Interviewer: What is the target, and what is the site like?

Designer: It is a BED-type domain-containing protein from bdelloid rotifers, possibly a single domain of it. The site combines helices, loops and a little strand. Every structure here, and every gain, loss or tie, is a computational estimate rather than a measurement.

Interviewer: The target sequence is: MPDSKKDIERKKKDMIEKLKSGELIAHAGPPLASHEFFWEHLSRIKYSNDQYQPFVQCQLCYEILSYSISNGTSTISSHVTNCLDKSNQIKKE

The starting antibody Fv is: VH: QVQLQESGPGLVKPSQTLSLTCSFSGFSLGSGVYSFGWIRQPSGKGLEWLAHISPLDATIYNPSLKSRLTISKDTSKNQVSLKITSVTAADTAVYFCAHETNGKRYFDYWGQGTLVTVSS VL: DIQMTQSTSSLSASVGDRVTITCRASQSIEGNLNWYQQKPGKAVKLLIYYASSLQSGVPSRFSGSGSGTDYTLTISSLQQEDFATYFCQQYYDYPWTFGQGTKLEIK

Folding the sequences together gives this model.
């Protein structure tokens, strides 16, 4: 997976630049009919022509995460849960 | 009951750095996650979003002001701060801090605003 | 940047009237739109989020609708306390932008 991992990180860096320029859009809203809590904290990423990318952005930390409908939601759910736990731990501390 | 209050210098000379502080209260430790933003309004004009800080201190800024802005958060003091460097008369405005719960991308509570005038 | 346009800058109406305030985006924002109320010297108040969802504590006479580029805020029976300026705001893409506001004056 070295080339796949390097390719993903390069894509994430490129996506951050495109989000800053407005070429990519990170918008609210889960896939239709989803009620899972973690979607409240994630943005889906697409071009203005509705070409969705296999990535989401976490609104708790602004990191780009890999996601596709076919790959399920366990990774993004775990990420959001971890960010919520970190936020609660900081407030207690 | 969430409450926010801005504090600022009132008057700042051109080329100086404008520093603003927002103090907040009315939420329980560990009861949720909070993001904060700064918005300004020049006299008789519309609102302009300036900056946003996430619950984990990630930041995003309005690109029209680029590197002039710095937003920071001090959870031990329940404060959020904004700095704007190299101010001009165009930075004269009422400055609002605002809060959003759980990163939901709407500002559910705002301060009453503080006027900052940039003048010689 | 997504430009938000409120074509009416000032609107006069009487208590009891039905009032509609409009907001148009320069591109589709897929319902990623909030409505705020601003009164002089007071904190800005969130009324509607995600185009049509009523914020807790906001009277039910306020409602929002729209899709794509065209959105409306409706006050079904205007009250004296509704004198204010109303702003739409999109959160579809950065930078987040506001309409210029519609000032509602009660006759």
């Amino acid at each position: 997976m070295p080339d796949s991992k390097k390719d993903i990180e390069r894509k994430k860096k490129d996506m951050i630049e495109k989000l800053k320029s407005g070429e990519l859009i990170a918008h609210a809203g889960p896939p239709l009919a989803s009620h899972e809590f973690f979607w409240e904290h994630l943005s889906r990423i697409k071009y203005s022509n509705d070409q969705y990318q296999p990535f989401v952005q976490c609104q708790l930390c602004y990191e780009i995460l890999s996601y596709s409908i076919s790959n399920g939601t366990s990774t993004i759910s775990s990420h959001v849960t971890n960010c919520l736990d970190k936020s609660n731990q900081i407030k207690k501390e | 009951q969430v409450q926010l209050q801005e504090s600022g210098p009132g008057l700042v000379k051109p080329s100086q750095t404008l520093s603003l502080t927002c103090s907040f209260s009315g939420f329980s430790l560990g009861s949720g996650v909070y993001s904060f933003g700064w918005i300004r309004q020049p006299s008789g004009k519309g609102l302009e979003w300036l900056a946003h800080i996430s619950p984990l201190d990630a930041t995003i800024y309005n690109p029209s002001l680029k590197s002039r802005l710095t937003i920071s958060k001090d959870t031990s003091k329940n404060q959020v701060s904004l700095k704007i460097t190299s101010v001009t008369a165009a930075d004269t405005a009422v400055y609002f801090c605002a809060h959003e719960t759980n990163g939901k991308r709407y500002f559910d509570y705002w301060g009453q605003g503080t006027l900052v005038t940039v003048s010689s | 940047d997504i430009q938000m346009t409120q074509s009416t800058s000032s609107l006069s109406a009487s208590v009891g009237d039905r009032v509609t305030i409009t907001c148009r985006a320069s591109q589709s924002i897929e319902g990623n739109l909030n409505w705020y109320q601003q009164k002089p010297g007071k904190a800005v108040k969130l009324l509607i989020y995600y185009a049509s969802s009523l914020q807790s504590g906001v009277p039910s006479r306020f409602s929002g609708s729209g899709s794509g580029t065209d959105y409306t805020l409706t006050i079904s029976s205007l009250q004296q306390e509704d004198f204010a300026t109303y702003f739409c705001q999109q959160y579809y893409d950065y930078p987040w932008t506001f309409g210029q506001g519609t000032k509602l004056e009660i006759k």

How are residues named?

Designer: HC and LC mark the binder's heavy and light chains, each numbered sequentially. Each trial changes the best design so far, the incumbent, and is compared with it.

Interviewer: Predict the consequence of LC Y91->T, in CDR-L3, for target engagement.

Designer: Much stronger predicted engagement, and it becomes the incumbent. The starting design cannot be placed reliably on the target, whereas this one can. Threonine only grazes target A28, so its own contact explains little. Perhaps the bulky tyrosine obstructs a good fit.

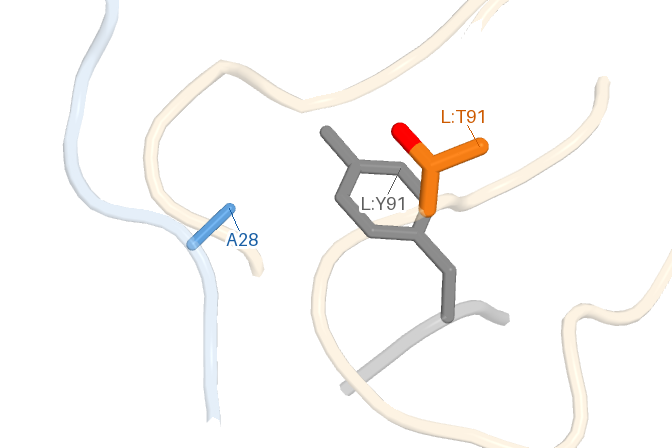
LC Y91->T beside target A28, with the old side chain gray, the new one orange and the target blue. These views use one predicted model apiece and draw its polar contacts as dashes; only those that persist from model to model count as bonds in the text.

Interviewer: What does HC D57->G, in CDR-H2, do to affinity?

Designer: Nothing meaningful; predicted affinity holds steady, and aspartate stays. Neither residue keeps a consistent contact with the target, which may be why removing the charge matters so little.

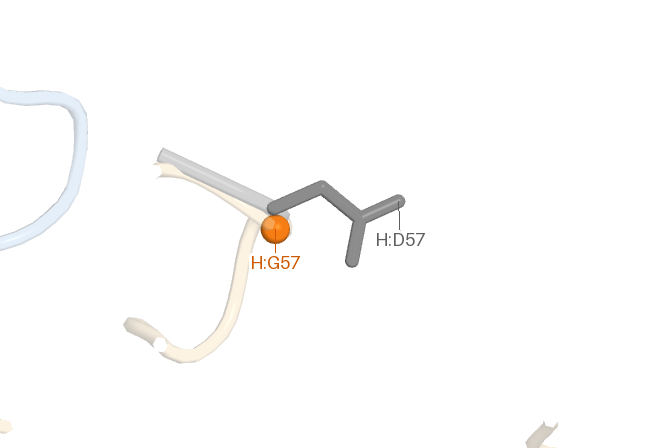
HC D57->G, with no target residue near enough to draw.

Interviewer: Does LC Y94->P, in CDR-L3, tend to improve or spoil binding?

Designer: It is predicted to spoil it, so tyrosine stays. Tyrosine brushes target Q59 and Y62, while proline brushes target A26. Such faint contacts hardly account for the loss, though proline's constrained backbone may distort the loop.

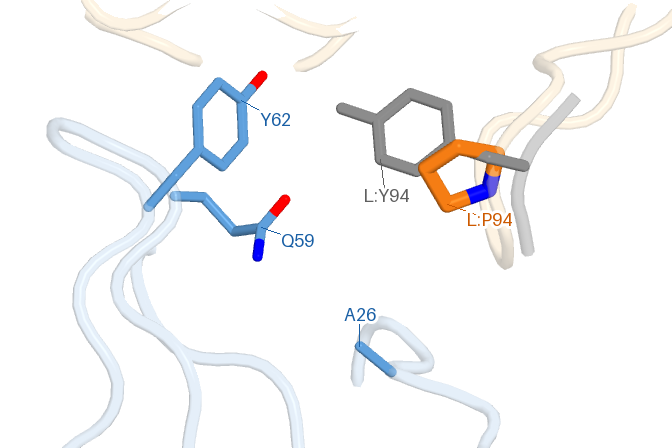
LC Y94->P with target A26, Q59 and Y62.

Interviewer: Predict the consequence of LC D93->T, next door.

Designer: Stronger engagement is expected, and the change is carried forward. Aspartate only skims target I25 and A26, whereas threonine rests against target G22, and the pose shifts. HC V33 leaves target L84 and S87 for L60, HC S54 moves its packing from target L60 to Y62, and HC L56 gains a backbone-to-backbone hydrogen bond with target L60. An uncharged, methyl-bearing side chain may sit better against glycine, but the benefit could also come from the wider rearrangement.

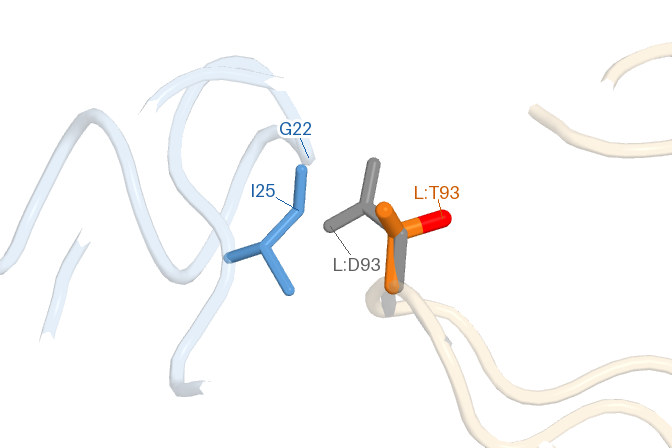
LC D93->T with target G22 and I25, the old binder overlaid on the new pose.

Interviewer: What does HC N102->S, in CDR-H3, do to affinity?

Designer: It raises predicted affinity, giving a new incumbent. Asparagine lies against target Q59 and L60, while serine hydrogen-bonds to the backbone of Q59. Elsewhere, the HC G32 backbone gains a hydrogen bond to target S87, and framework residue HC T75 meets target K91. The shorter side chain may let the heavy chain settle more snugly.

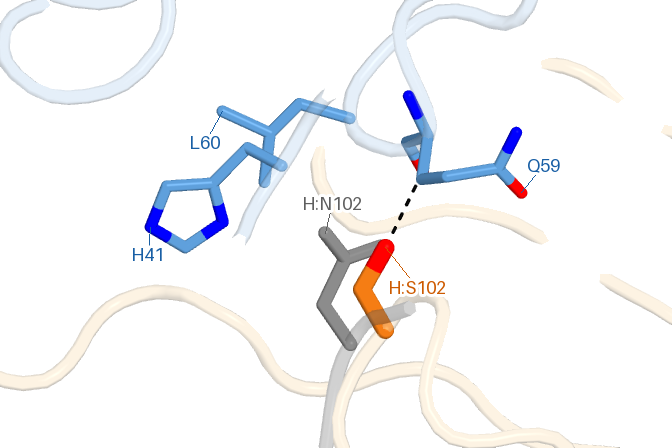
HC N102->S with target H41, Q59 and L60.

Interviewer: Does HC H52->F, in CDR-H2, improve or spoil binding?

Designer: It spoils predicted binding, so histidine remains. Phenylalanine presses against target Y62, which histidine hardly reaches, but HC Y34 and HC T75 both lose target K91. The larger ring may gain its local contact at the expense of the overall fit.

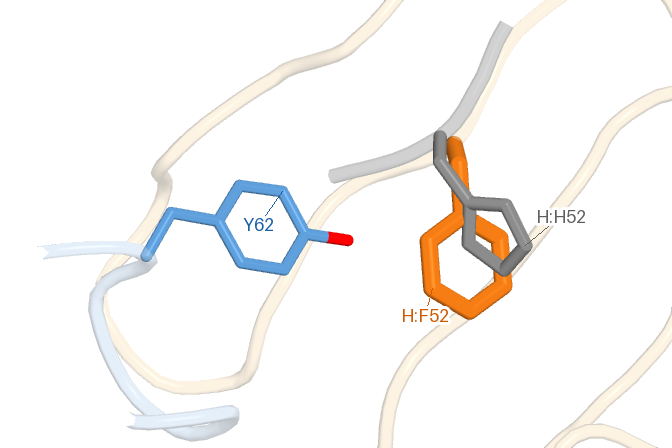
HC H52->F beside target Y62.

Interviewer: Predict how LC N32->L, in CDR-L1, affects engagement.

Designer: Modelled engagement weakens, and the change is dropped. Leucine packs against target H27, which asparagine only grazes, and HC R105 gains a hydrogen bond to the backbone of target A26. HC Y34 loses target K91, but on balance the contacts do not explain the decline.

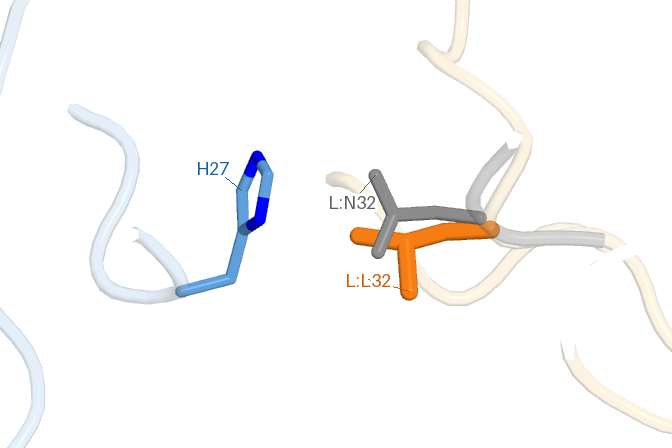
LC N32->L beside target H27.

Interviewer: What does LC Y92->R, in CDR-L3, do to affinity?

Designer: It lowers computed affinity, so tyrosine is kept. Tyrosine lies against target I25 and H27, and its backbone hydrogen-bonds to H27. Arginine keeps target I25 and reaches S48, bonding to its backbone, but both it and HC R105 lose target H27. It also brings positive charge close to target K46. Repulsion and the lost H27 contacts plausibly outweigh the new bond.

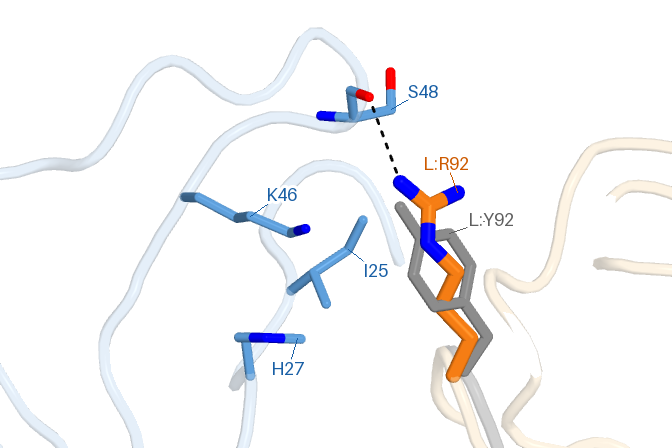
LC Y92->R with target I25, H27, K46 and S48.

Interviewer: Does HC G103->E, in CDR-H3, tend to help or harm binding?

Designer: It is expected to harm it, and glycine stays. Glycine skims target Q59, while glutamate leans on target L60. However, HC G32 loses its bond to target S87, and HC Y34 and HC T75 lose target K91. Making room for a side chain here may lever the heavy chain away from that helix.

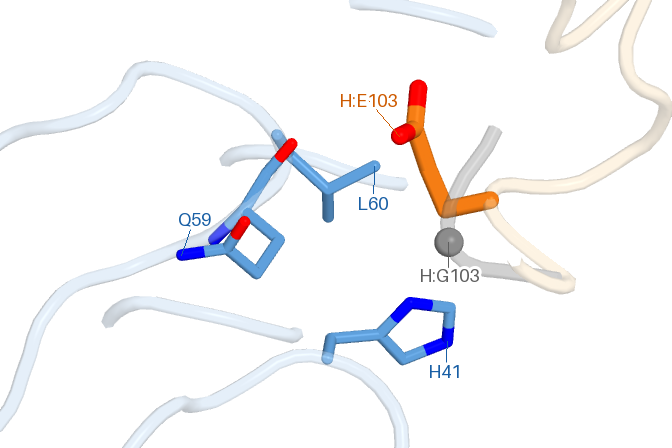
HC G103->E with target H41, Q59 and L60, the old binder overlaid on the new pose.

Interviewer: Predict the consequence of HC I60->E, in CDR-H2.

Designer: Weaker predicted engagement, so the incumbent stands. Isoleucine packs against target K20 and Y62, and glutamate scarcely reaches either. HC H52 gains a hydrogen bond to target Y62, while HC T75 loses target K91. No salt bridge appears despite the nearby lysine, suggesting that its hydrocarbon stem and the tyrosine ring prefer a nonpolar partner.

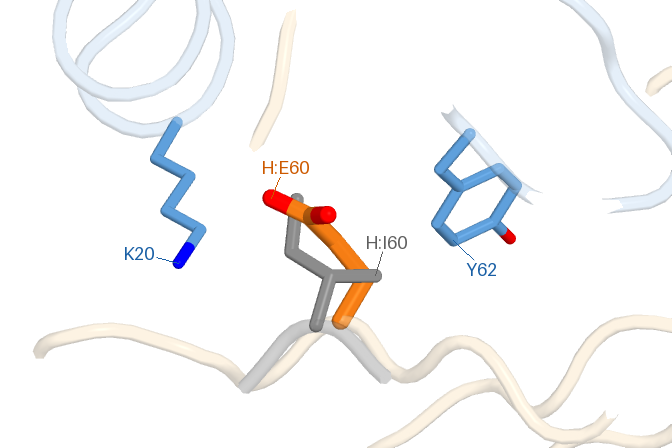
HC I60->E with target K20 and Y62.

Interviewer: What does HC S54->G, in the same loop, do to affinity?

Designer: It lowers predicted affinity sharply and is not kept. Serine hydrogen-bonds to the backbone of target L60 and sits against Y62. Glycine has no hydroxyl for that bond and only brushes Y62. The HC G32 backbone also trades target S87 for K91. The serine appears to anchor this loop.

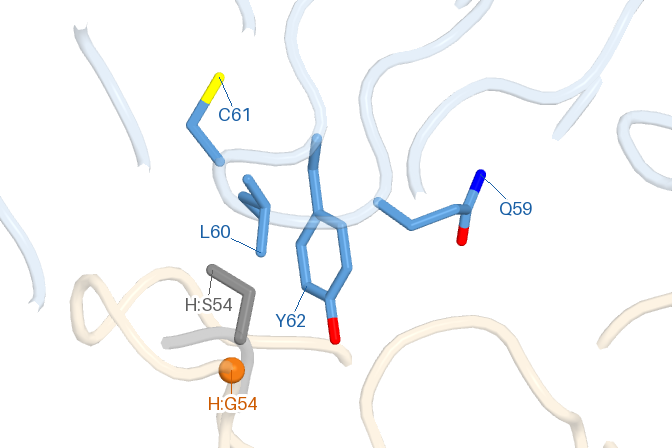
HC S54->G with target Q59, L60, C61 and Y62.

Interviewer: Does HC G30->N, in CDR-H1, improve or spoil binding?

Designer: It seems to do neither in the prediction, so glycine remains. Both residues merely graze target N88. HC Y34 loses target K91 here too, which suggests that this loss alone does not explain the earlier declines.

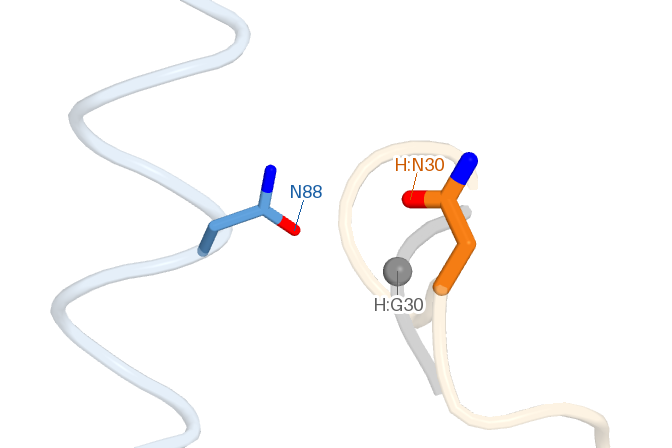
HC G30->N beside target N88.

Interviewer: Predict the consequence of HC S54->N for engagement.

Designer: Far weaker predicted engagement, and serine stays. With asparagine the binder has no reliable placement, so there are no contacts to compare with serine's hold on target L60 and Y62. Taken with the glycine trial, this suggests that the position needs a hydrogen-bonding group on a very short side chain.

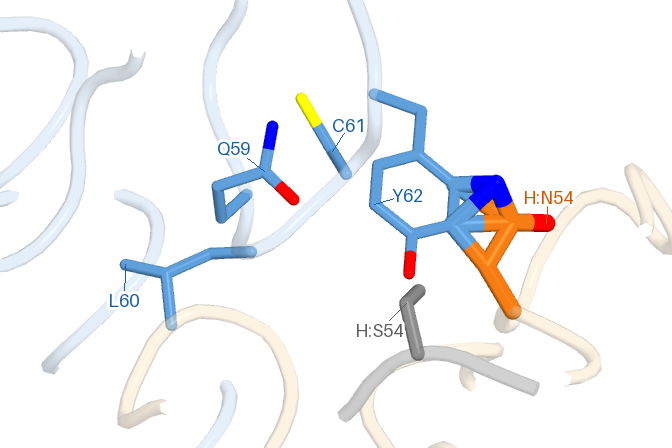
HC S54->N with target Q59, L60, C61 and Y62.

Interviewer: What does HC G32->S, in CDR-H1, do to affinity?

Designer: Computed affinity holds steady, and the incumbent is unchanged. Glycine's backbone hydrogen-bonds to target S87 and N88. Serine keeps the backbone bond to S87, packs against it, and also bonds to N88. It seems to offer a similar grip on the same helix.

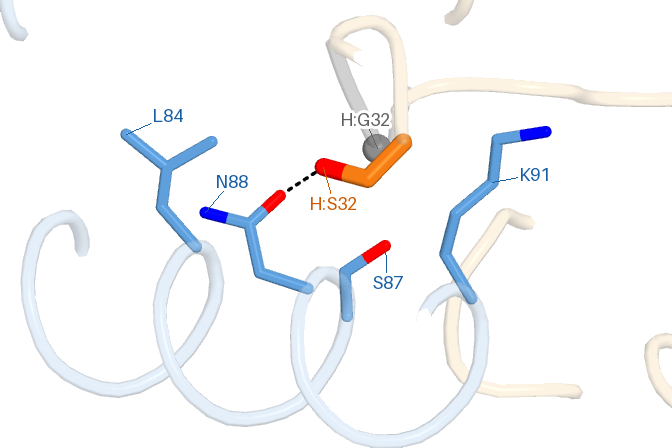
HC G32->S with target L84, S87, N88 and K91.

Interviewer: Does HC G30->S tend to improve or spoil binding?

Designer: Neither, by the prediction, so it is not adopted. Serine, like glycine, hardly reaches target N88. As asparagine also ties, this position probably lies at a tolerant edge of the interface.

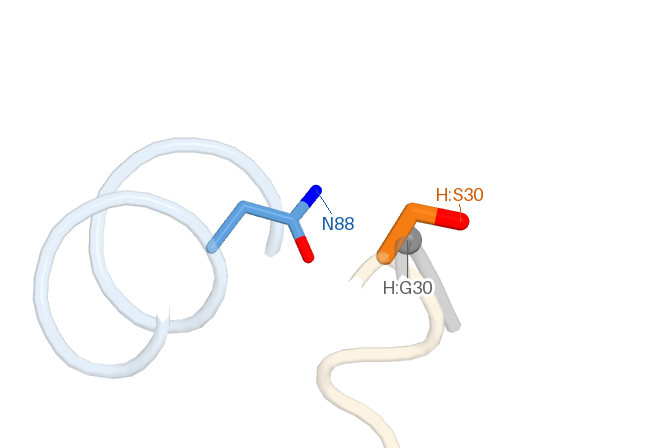
HC G30->S beside target N88.

Interviewer: Which design is best overall?

Designer: The one carrying LC Y91->T, LC D93->T and HC N102->S. Its predicted binding is far better than the start's, and its interface is modelled with confidence.

Its sequence is: VH: QVQLQESGPGLVKPSQTLSLTCSFSGFSLGSGVYSFGWIRQPSGKGLEWLAHISPLDATIYNPSLKSRLTISKDTSKNQVSLKITSVTAADTAVYFCAHETSGKRYFDYWGQGTLVTVSS VL: DIQMTQSTSSLSASVGDRVTITCRASQSIEGNLNWYQQKPGKAVKLLIYYASSLQSGVPSRFSGSGSGTDYTLTISSLQQEDFATYFCQQTYTYPWTFGQGTKLEIK

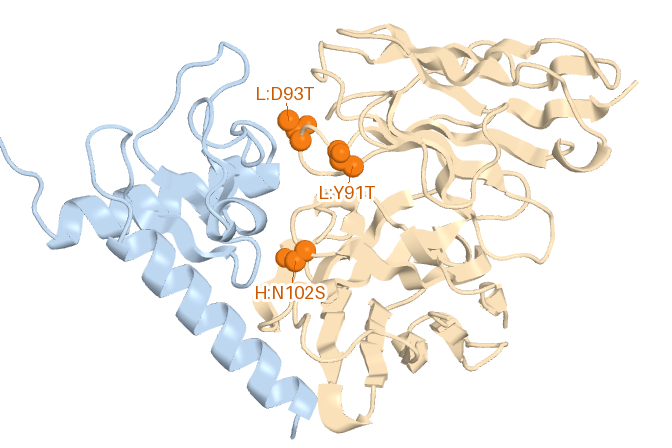
The whole final complex, with the target pale blue, the binder pale orange and the side chains that differ from the start as orange spheres.

Interviewer: What does this target want from a binder?

Designer: The predictions favor an interface centered on target Q59 through Y62. Small hydroxyl side chains at HC S54 and HC S102 bond to that stretch's backbone, while nonpolar HC V33, P55, L56, A58 and I60 pack around it. On one flank, the backbone of HC S31 and G32 bonds to the helix bearing target S87, N88 and K91. On the other, aromatic LC Y92 covers target I25 and H27, and LC E30 forms a salt bridge with target K46, though no trial tests that pair. Threonine is favored over tyrosine at LC 91 and over aspartate at LC 93.

Above all, the predictions favor keeping serine at HC 54. They also argue against positive charge near target K46, glutamate at HC 60 or HC 103, and proline at LC 94. Extra hydrophobic packing at HC 52 or LC 32 comes with weaker modelled binding, so a new contact is best judged alongside what happens across the rest of the interface.